A nanobody against a YgiT-type zinc finger protein

The target is a bacterial YgiT-type zinc finger protein, or possibly one domain of it.

Target sequence: MKCIICHGDNIQMTMIQETLKIENDLVYVPISIPVCRNCGERYYDRKTMRFLEQLYQTLRKEKQMNLQEIGKILLYSCDNVQSELNQIRSHL

Starting nanobody: QVQLVESGGGLVQAGGSLRLSCTASGYSFSSYRMAWYRQAPGKERELVAAITPFGSENYADSVKGRFTISRDNTKNTVSLQMDSLKPEDTAVYYCNAKRPEAGFDPSGYFWGQGTQVTVSS

Here is the predicted structure of the unmutated complex.
């Protein structure tokens, strides 16, 4: 099988972590798909794309099945960031 | 059917920045995977960055942390912000739209004509 992009013949089923962005969450979805080992092109079929789309829509509705929390994304909540920066002296 | 027009290429010094933009015309932009590829002289075309309709981003290892792909479905545009540019980033950059279920079907891939990026040391 030749890669459509680089025409190499090194396409292998590879486990990847597909990332879904759901508001402020990152959800990693382990899927095995063909990947060109020369140029990195990923090959998705209809079944895989349908699964990812359905999963994306499900997670947007806050139906959280089969998830494991592995970290948090936090926002430094400071309306006064510039004021805090201005209070920092650079010398003397 | 899908037409892609790139802009924003040019000559820049190493360490500099460029922003590439690609405007799509045609139907169903929001359902397509959008991507940037590049091809340097004597090398095969390679994936630089891709973004799916549901926000999944994928980057080549050589550009992680320096390049950021984004899309605006209301303006039918995909952009590539390129920071900390290096001479090895010199290439023709191609905008790409891929039909979601294309698999190995080349007719599901749509390409722009490319824009030159040259990074001088």
């Amino acid at each position: 099988m030749k890669c459509i992009i680089c025409h190499g013949d090194n396409i292998q089923m590879t486990m990847i972590q597909e990332t879904l962005k759901i508001e402020n969450d990152l959800v990693y979805v382990p899927i095995s798909i063909p990947v060109c080992r020369n140029c990195g092109e990923r090959y998705y079929d209809r079944k895989t794309m349908r699964f990812l789309e359905q999963l994306y829509q499900t997670l947007r509705k806050e139906k959280q099945m089969n998830l494991q929390e592995i970290g948090k994304i936090l926002l430094y909540s400071c309306d006064n960031v510039q004021s805090e920066l201005n209070q920092i002296r650079s010398h003397l | 059917q899908v037409q892609l027009v790139e802009s924003g290429g040019g000559l820049v010094q190493a360490g500099g920045s460029l922003r590439l933009s690609c405007t799509a015309s045609g139907y169903s932009f929001s359902s397509y995977r959008m991507a940037w590829y590049r091809q340097a002289p004597g090398k095969e075309r390679e994936l630089v960055a891709a973004i799916t309709p549901f926000g999944s981003e994928n980057y080549a290892d050589s550009v992680k942390g320096r390049f950021t792909i984004s899309r605006d479905n209301t303006k039918n545009t995909v952009s590539l912000q390129m920071d900390s540019l290096k001479p090895e980033d010199t290439a023709v950059y191609y905008c790409n739209a891929k039909r979601p279920e294309a698999g190995f079907d080349p007719s599901g891939y749509f390409w722009g004509q490319g824009t030159q990026v040259t990074v001088s040391s």

The site combines a helical face (R46, M49, L52, E53, Y56), strand residues (I11, E18 to K21, L26, P34), and loops at the N-terminus and from E41 to D45. The binder's CDR2 meets the helix and strands, while CDR3 reaches mainly the loops. Both chains are numbered sequentially, without an antibody scheme. Nothing here is measured: every structure and every effect on binding is computed. Each mutant is built on, and compared with, the best design so far, the incumbent.

E101D may leave the binder about as potent as the starting design. This CDR3 residue packs against the target's R46 and forms a salt bridge with it, and the shorter aspartate does both too. The start remains the incumbent.

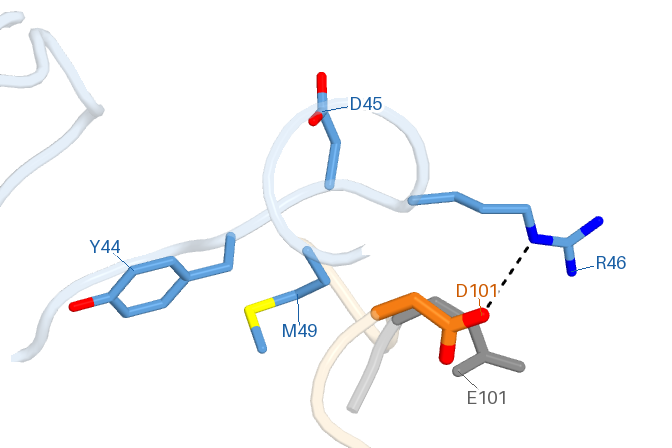
E101D near target Y44, D45, R46 and M49, with the old side chain gray, the new one orange and the target's residues blue. Each close-up shows one of several predicted models, with close polar atoms joined by dashes; the discussion ignores those that don't recur across predictions.

With S56W and E101D together, the target is predicted to find a tighter partner, and both are kept. In CDR2, the serine hydrogen-bonds to the target's E18 and the backbone of T19; tryptophan instead packs on T19 and L26. D101 still lies against R46, though without the salt bridge here. Since E101D alone is neutral, the gain probably comes from the indole covering nonpolar strand surface.

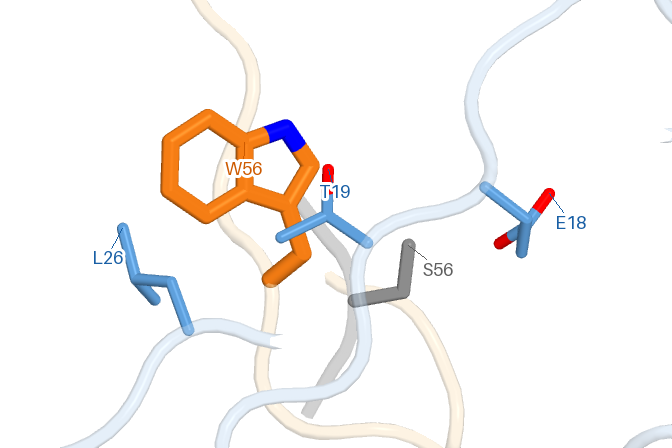
S56W with target E18, T19 and L26.

The modelled interaction benefits from P53I, which joins the incumbent. The CDR2 proline only grazes the target's Y56, whereas isoleucine packs against helix residue E53, presumably along its aliphatic stem. Contacts also come and go in CDR3, so the gain may not be purely local.

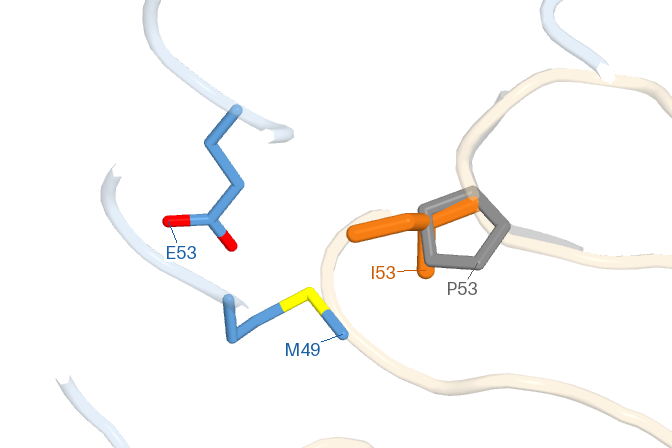
P53I with target M49 and E53.

D101P with P106R greatly weakens predicted binding, leaving no reliable pose. In the incumbent's CDR3, D101 pairs with the target's R46 and touches M49, while P106 rests on I4. Losing the acid, moving a proline within the loop or putting a charge beside I4 could each be responsible.

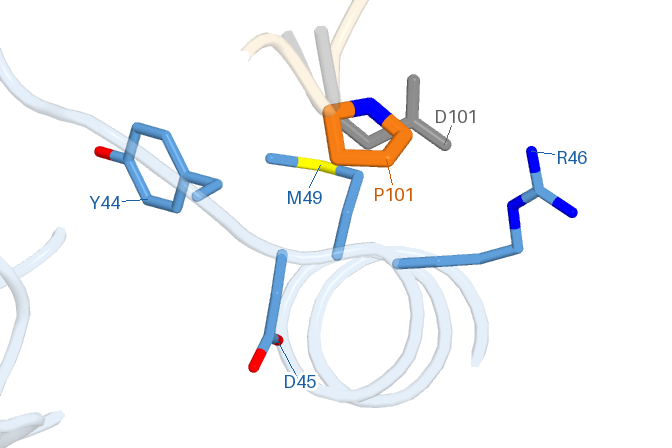
D101P laid onto the earlier design's pose, with target Y44, D45, R46 and M49.

P106L is predicted to bind on a par with the incumbent and is not kept. Leucine packs on the target's I4 just as proline does, suggesting that this contact does not require the ring.

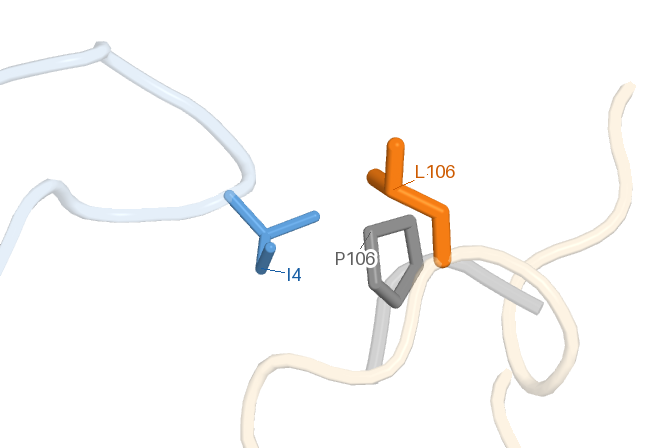
P106L with target I4.

F54I with Y109M is computed to be severely detrimental, and no dependable pose emerges. The binder's F54 normally lies among target E18, L20, M49, L52, E53 and Y56, its backbone hydrogen-bonded to that of K21. Y109, in CDR3, covers I4 and I5. Two aromatic rings go at once, so neither replacement can be singled out.

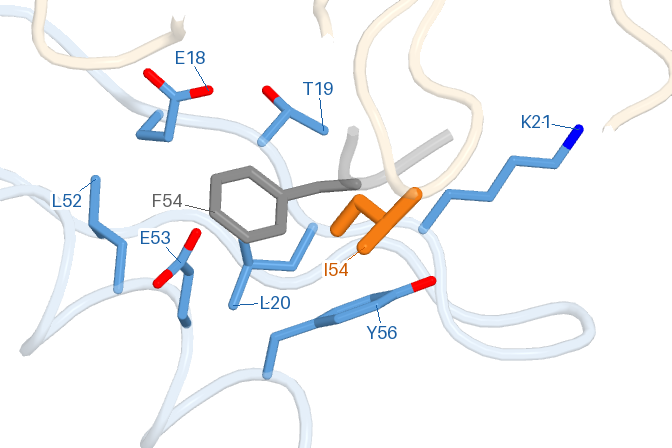
F54I laid onto the earlier design's pose, with target E18 to K21, L52, E53 and Y56.

R33I may render the binder less potent. The CDR1 arginine forms a salt bridge with the target's E41, while isoleucine makes no lasting contact. Gains elsewhere, including a hydrogen bond from the binder's Y109 to E41, apparently cannot make up for the lost charge pair.

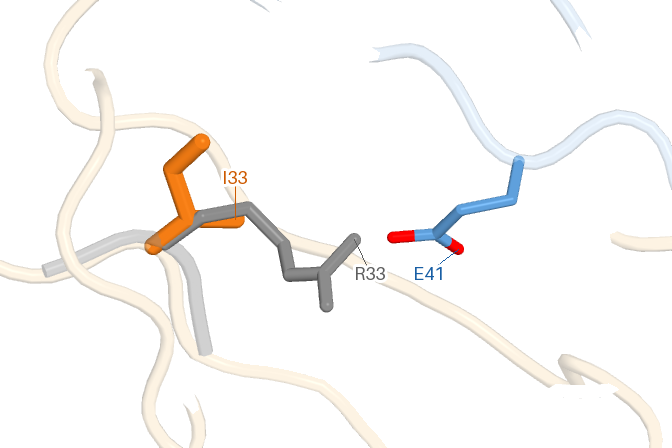
R33I with target E41.

If F104W is introduced, the target is expected to find a looser partner. This CDR3 phenylalanine sits against target M1, I11 and Y43; tryptophan keeps those neighbors and adds P34. The contacts do not explain the loss, though the larger ring may fit less comfortably.

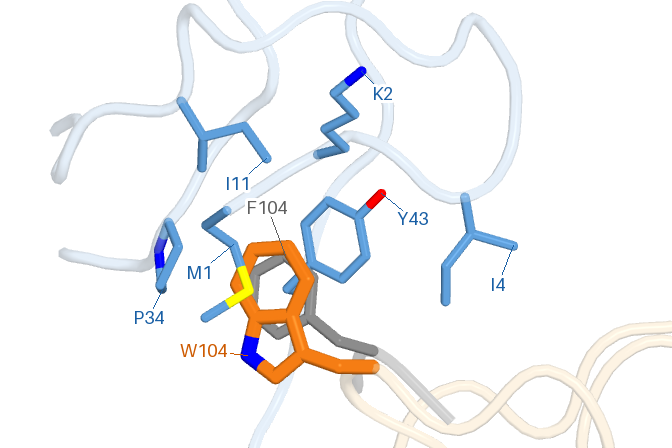
F104W with target M1, K2, I4, I11, P34 and Y43.

The predicted interaction suffers badly with F54Q, which cannot be placed on the target with confidence. This isolates the binder's position 54: a flexible polar amide seems a poor substitute for a phenyl ring among the target's L20, M49, L52 and Y56.

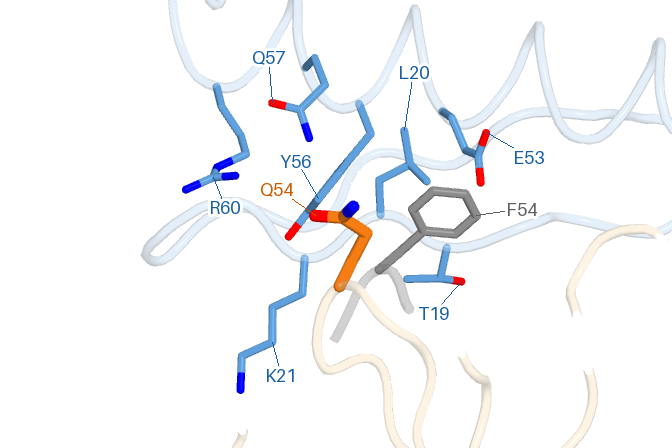
F54Q laid onto the earlier design's pose, with target T19, L20, K21, E53, Y56, Q57 and R60.

What G55N does to predicted binding is strengthen it, and this mutant becomes the incumbent. The CDR2 glycine only brushes the target's K21, and asparagine brushes K21 and Y56. Meanwhile, the hydrogen bond to target E41 passes from the binder's framework Y37 to Y109. Such small changes hardly explain the gain; asparagine may steady the turn.

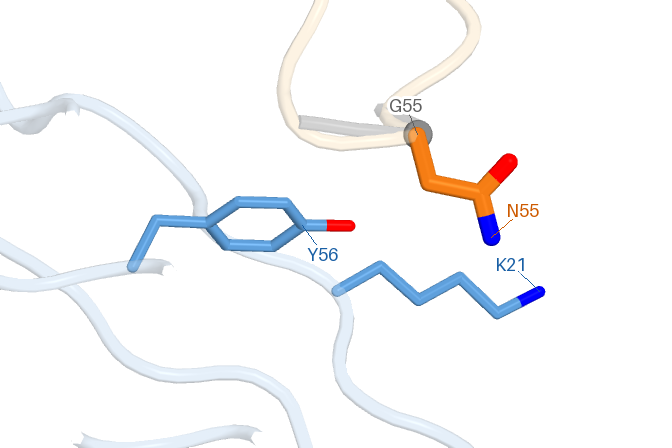
G55N with target K21 and Y56.

F54V comes out far looser in the prediction, with no credible pose. Valine is hydrophobic, but it is short and branched, and probably cannot span the gap between the target's L20 and the helix as phenylalanine does.

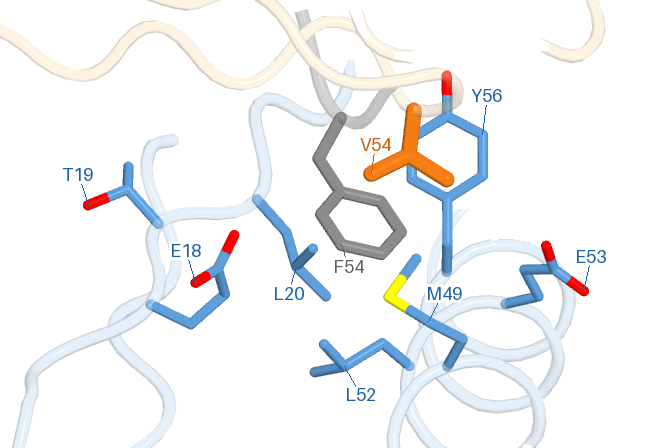
F54V with target E18, T19, L20, M49, L52, E53 and Y56.

The computed verdict on F54H is strongly detrimental. Histidine does find a pose, packing on the target's Y56 and hydrogen-bonding to E53, but it loses the phenylalanine's contacts with E18, L20, K21, M49 and L52. The neighboring binder I53 also leaves target E53. The position seems to need a ring that is both large and nonpolar.

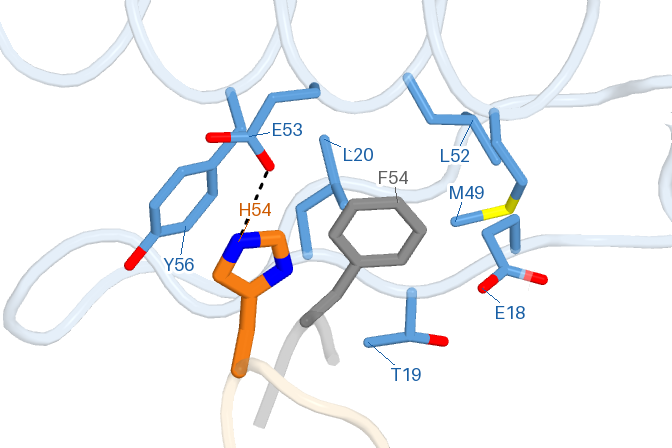
F54H with target E18, T19, L20, M49, L52, E53 and Y56.

N55G with P100S may make the binder much less potent. The restored glycine has no persistent contact, while serine in CDR3 still touches the target's M49, as proline does. The pose shifts, however: binder I53 leaves target E53, and F54 loses E18 and its backbone bond to K21. Both replacements add flexibility, a plausible cause, but their shares are unresolved.

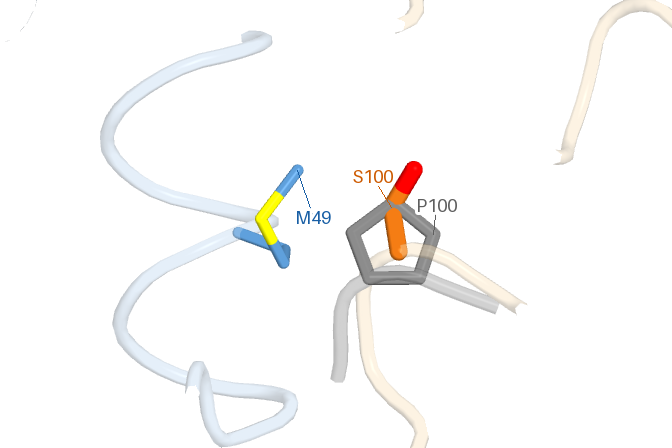
P100S with target M49.

With Y109S, the target is predicted to find an essentially unchanged partner, and the incumbent stays. Serine keeps the contact with target I4 but gives up I5 and the hydrogen bond to E41. The binder's K98 now packs on I4, I5 and Y43, perhaps compensating for the missing ring.

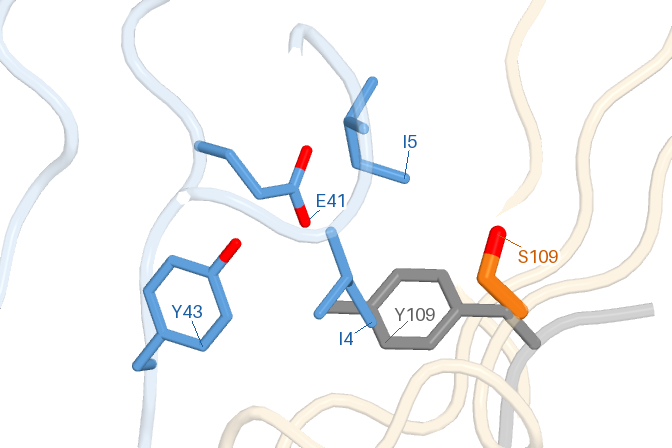
Y109S with target I4, I5, E41 and Y43.

The modelled interaction suffers greatly from W56S with D101A, and no trustworthy pose remains. The pair removes the tryptophan lying on target T19 and L26 and the aspartate against R46 and M49. The result fits the earlier gain from tryptophan, but the lost acid may matter as well.

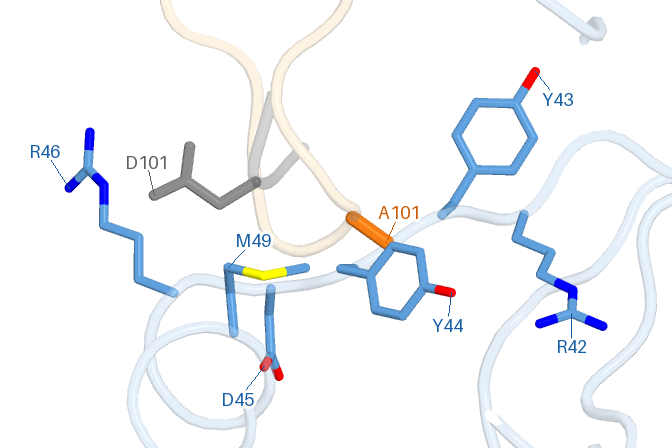
D101A laid onto the earlier design's pose, with target R42 to R46 and M49.

G103V sharply weakens predicted binding. The CDR3 glycine lies just within reach of target I4, Y43 and Y44, and in some earlier models its backbone hydrogen-bonds to that of Y44. Valine packs on Y44 and D45, but its bulk probably hinders the loop's close approach or strains a conformation suited to glycine.

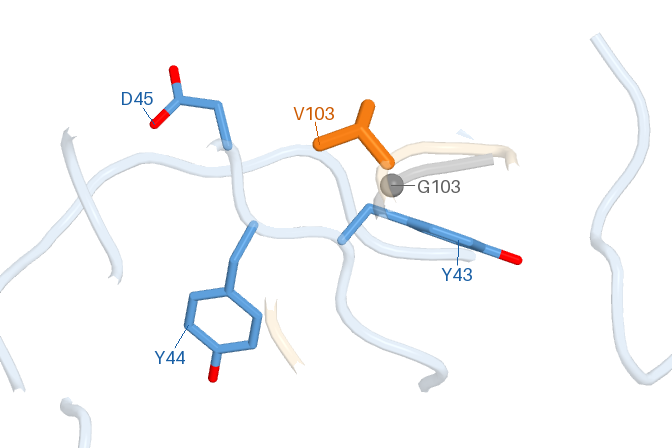
G103V with target Y43, Y44 and D45.

I53F with P100M is predicted to be about level with the incumbent and is not adopted. Phenylalanine gives up the packing on target E53 and only skims Y56, while methionine keeps the proline's contact with M49. Either both are tolerated or their effects cancel.

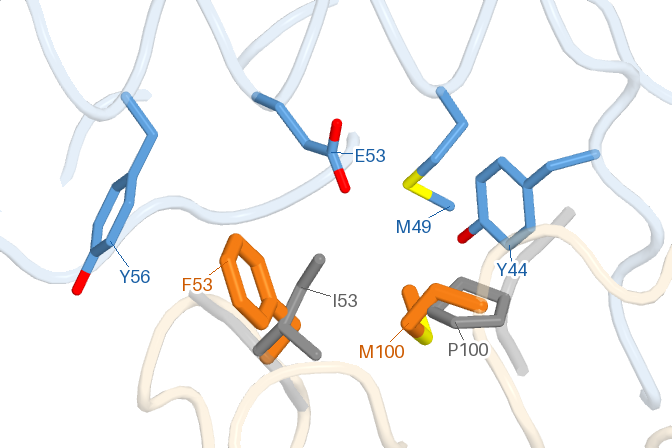
I53F and P100M with target Y44, M49, E53 and Y56.

The best design therefore carries P53I, G55N, S56W and E101D. Its predicted binding is far better than that of the start, although the modelled interface is only moderately confident.

Final nanobody: QVQLVESGGGLVQAGGSLRLSCTASGYSFSSYRMAWYRQAPGKERELVAAITIFNWENYADSVKGRFTISRDNTKNTVSLQMDSLKPEDTAVYYCNAKRPDAGFDPSGYFWGQGTQVTVSS

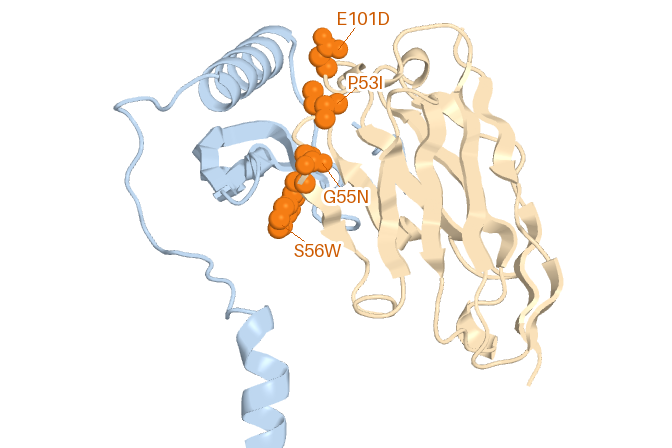
The whole final complex, with the target pale blue, the binder pale orange and side chains that differ from the start as orange spheres.

Above all, the predictions favor phenylalanine at binder position 54, set among the target's L20, M49, L52 and Y56; smaller or more polar residues there fare very badly. Around it they favor isoleucine at 53 against target E53, asparagine at 55, and tryptophan at 56 over T19 and L26. Toward the target's loops, they favor arginine at 33 to pair with E41, phenylalanine rather than tryptophan at 104, and glycine rather than a branched residue at 103.

An acid at binder position 101, facing target R46, and a nonpolar residue at 100, on M49, look prudent, though they are only ever removed alongside other changes. K98 also pairs with target E41 but is untested. There is more latitude over the target's I4 and I5, where the binder tolerates leucine at 106 or serine at 109. The changes to avoid, in these models, are shrinking the nonpolar core of CDR2, removing the arginine opposite E41, and adding bulk at 103 or 104.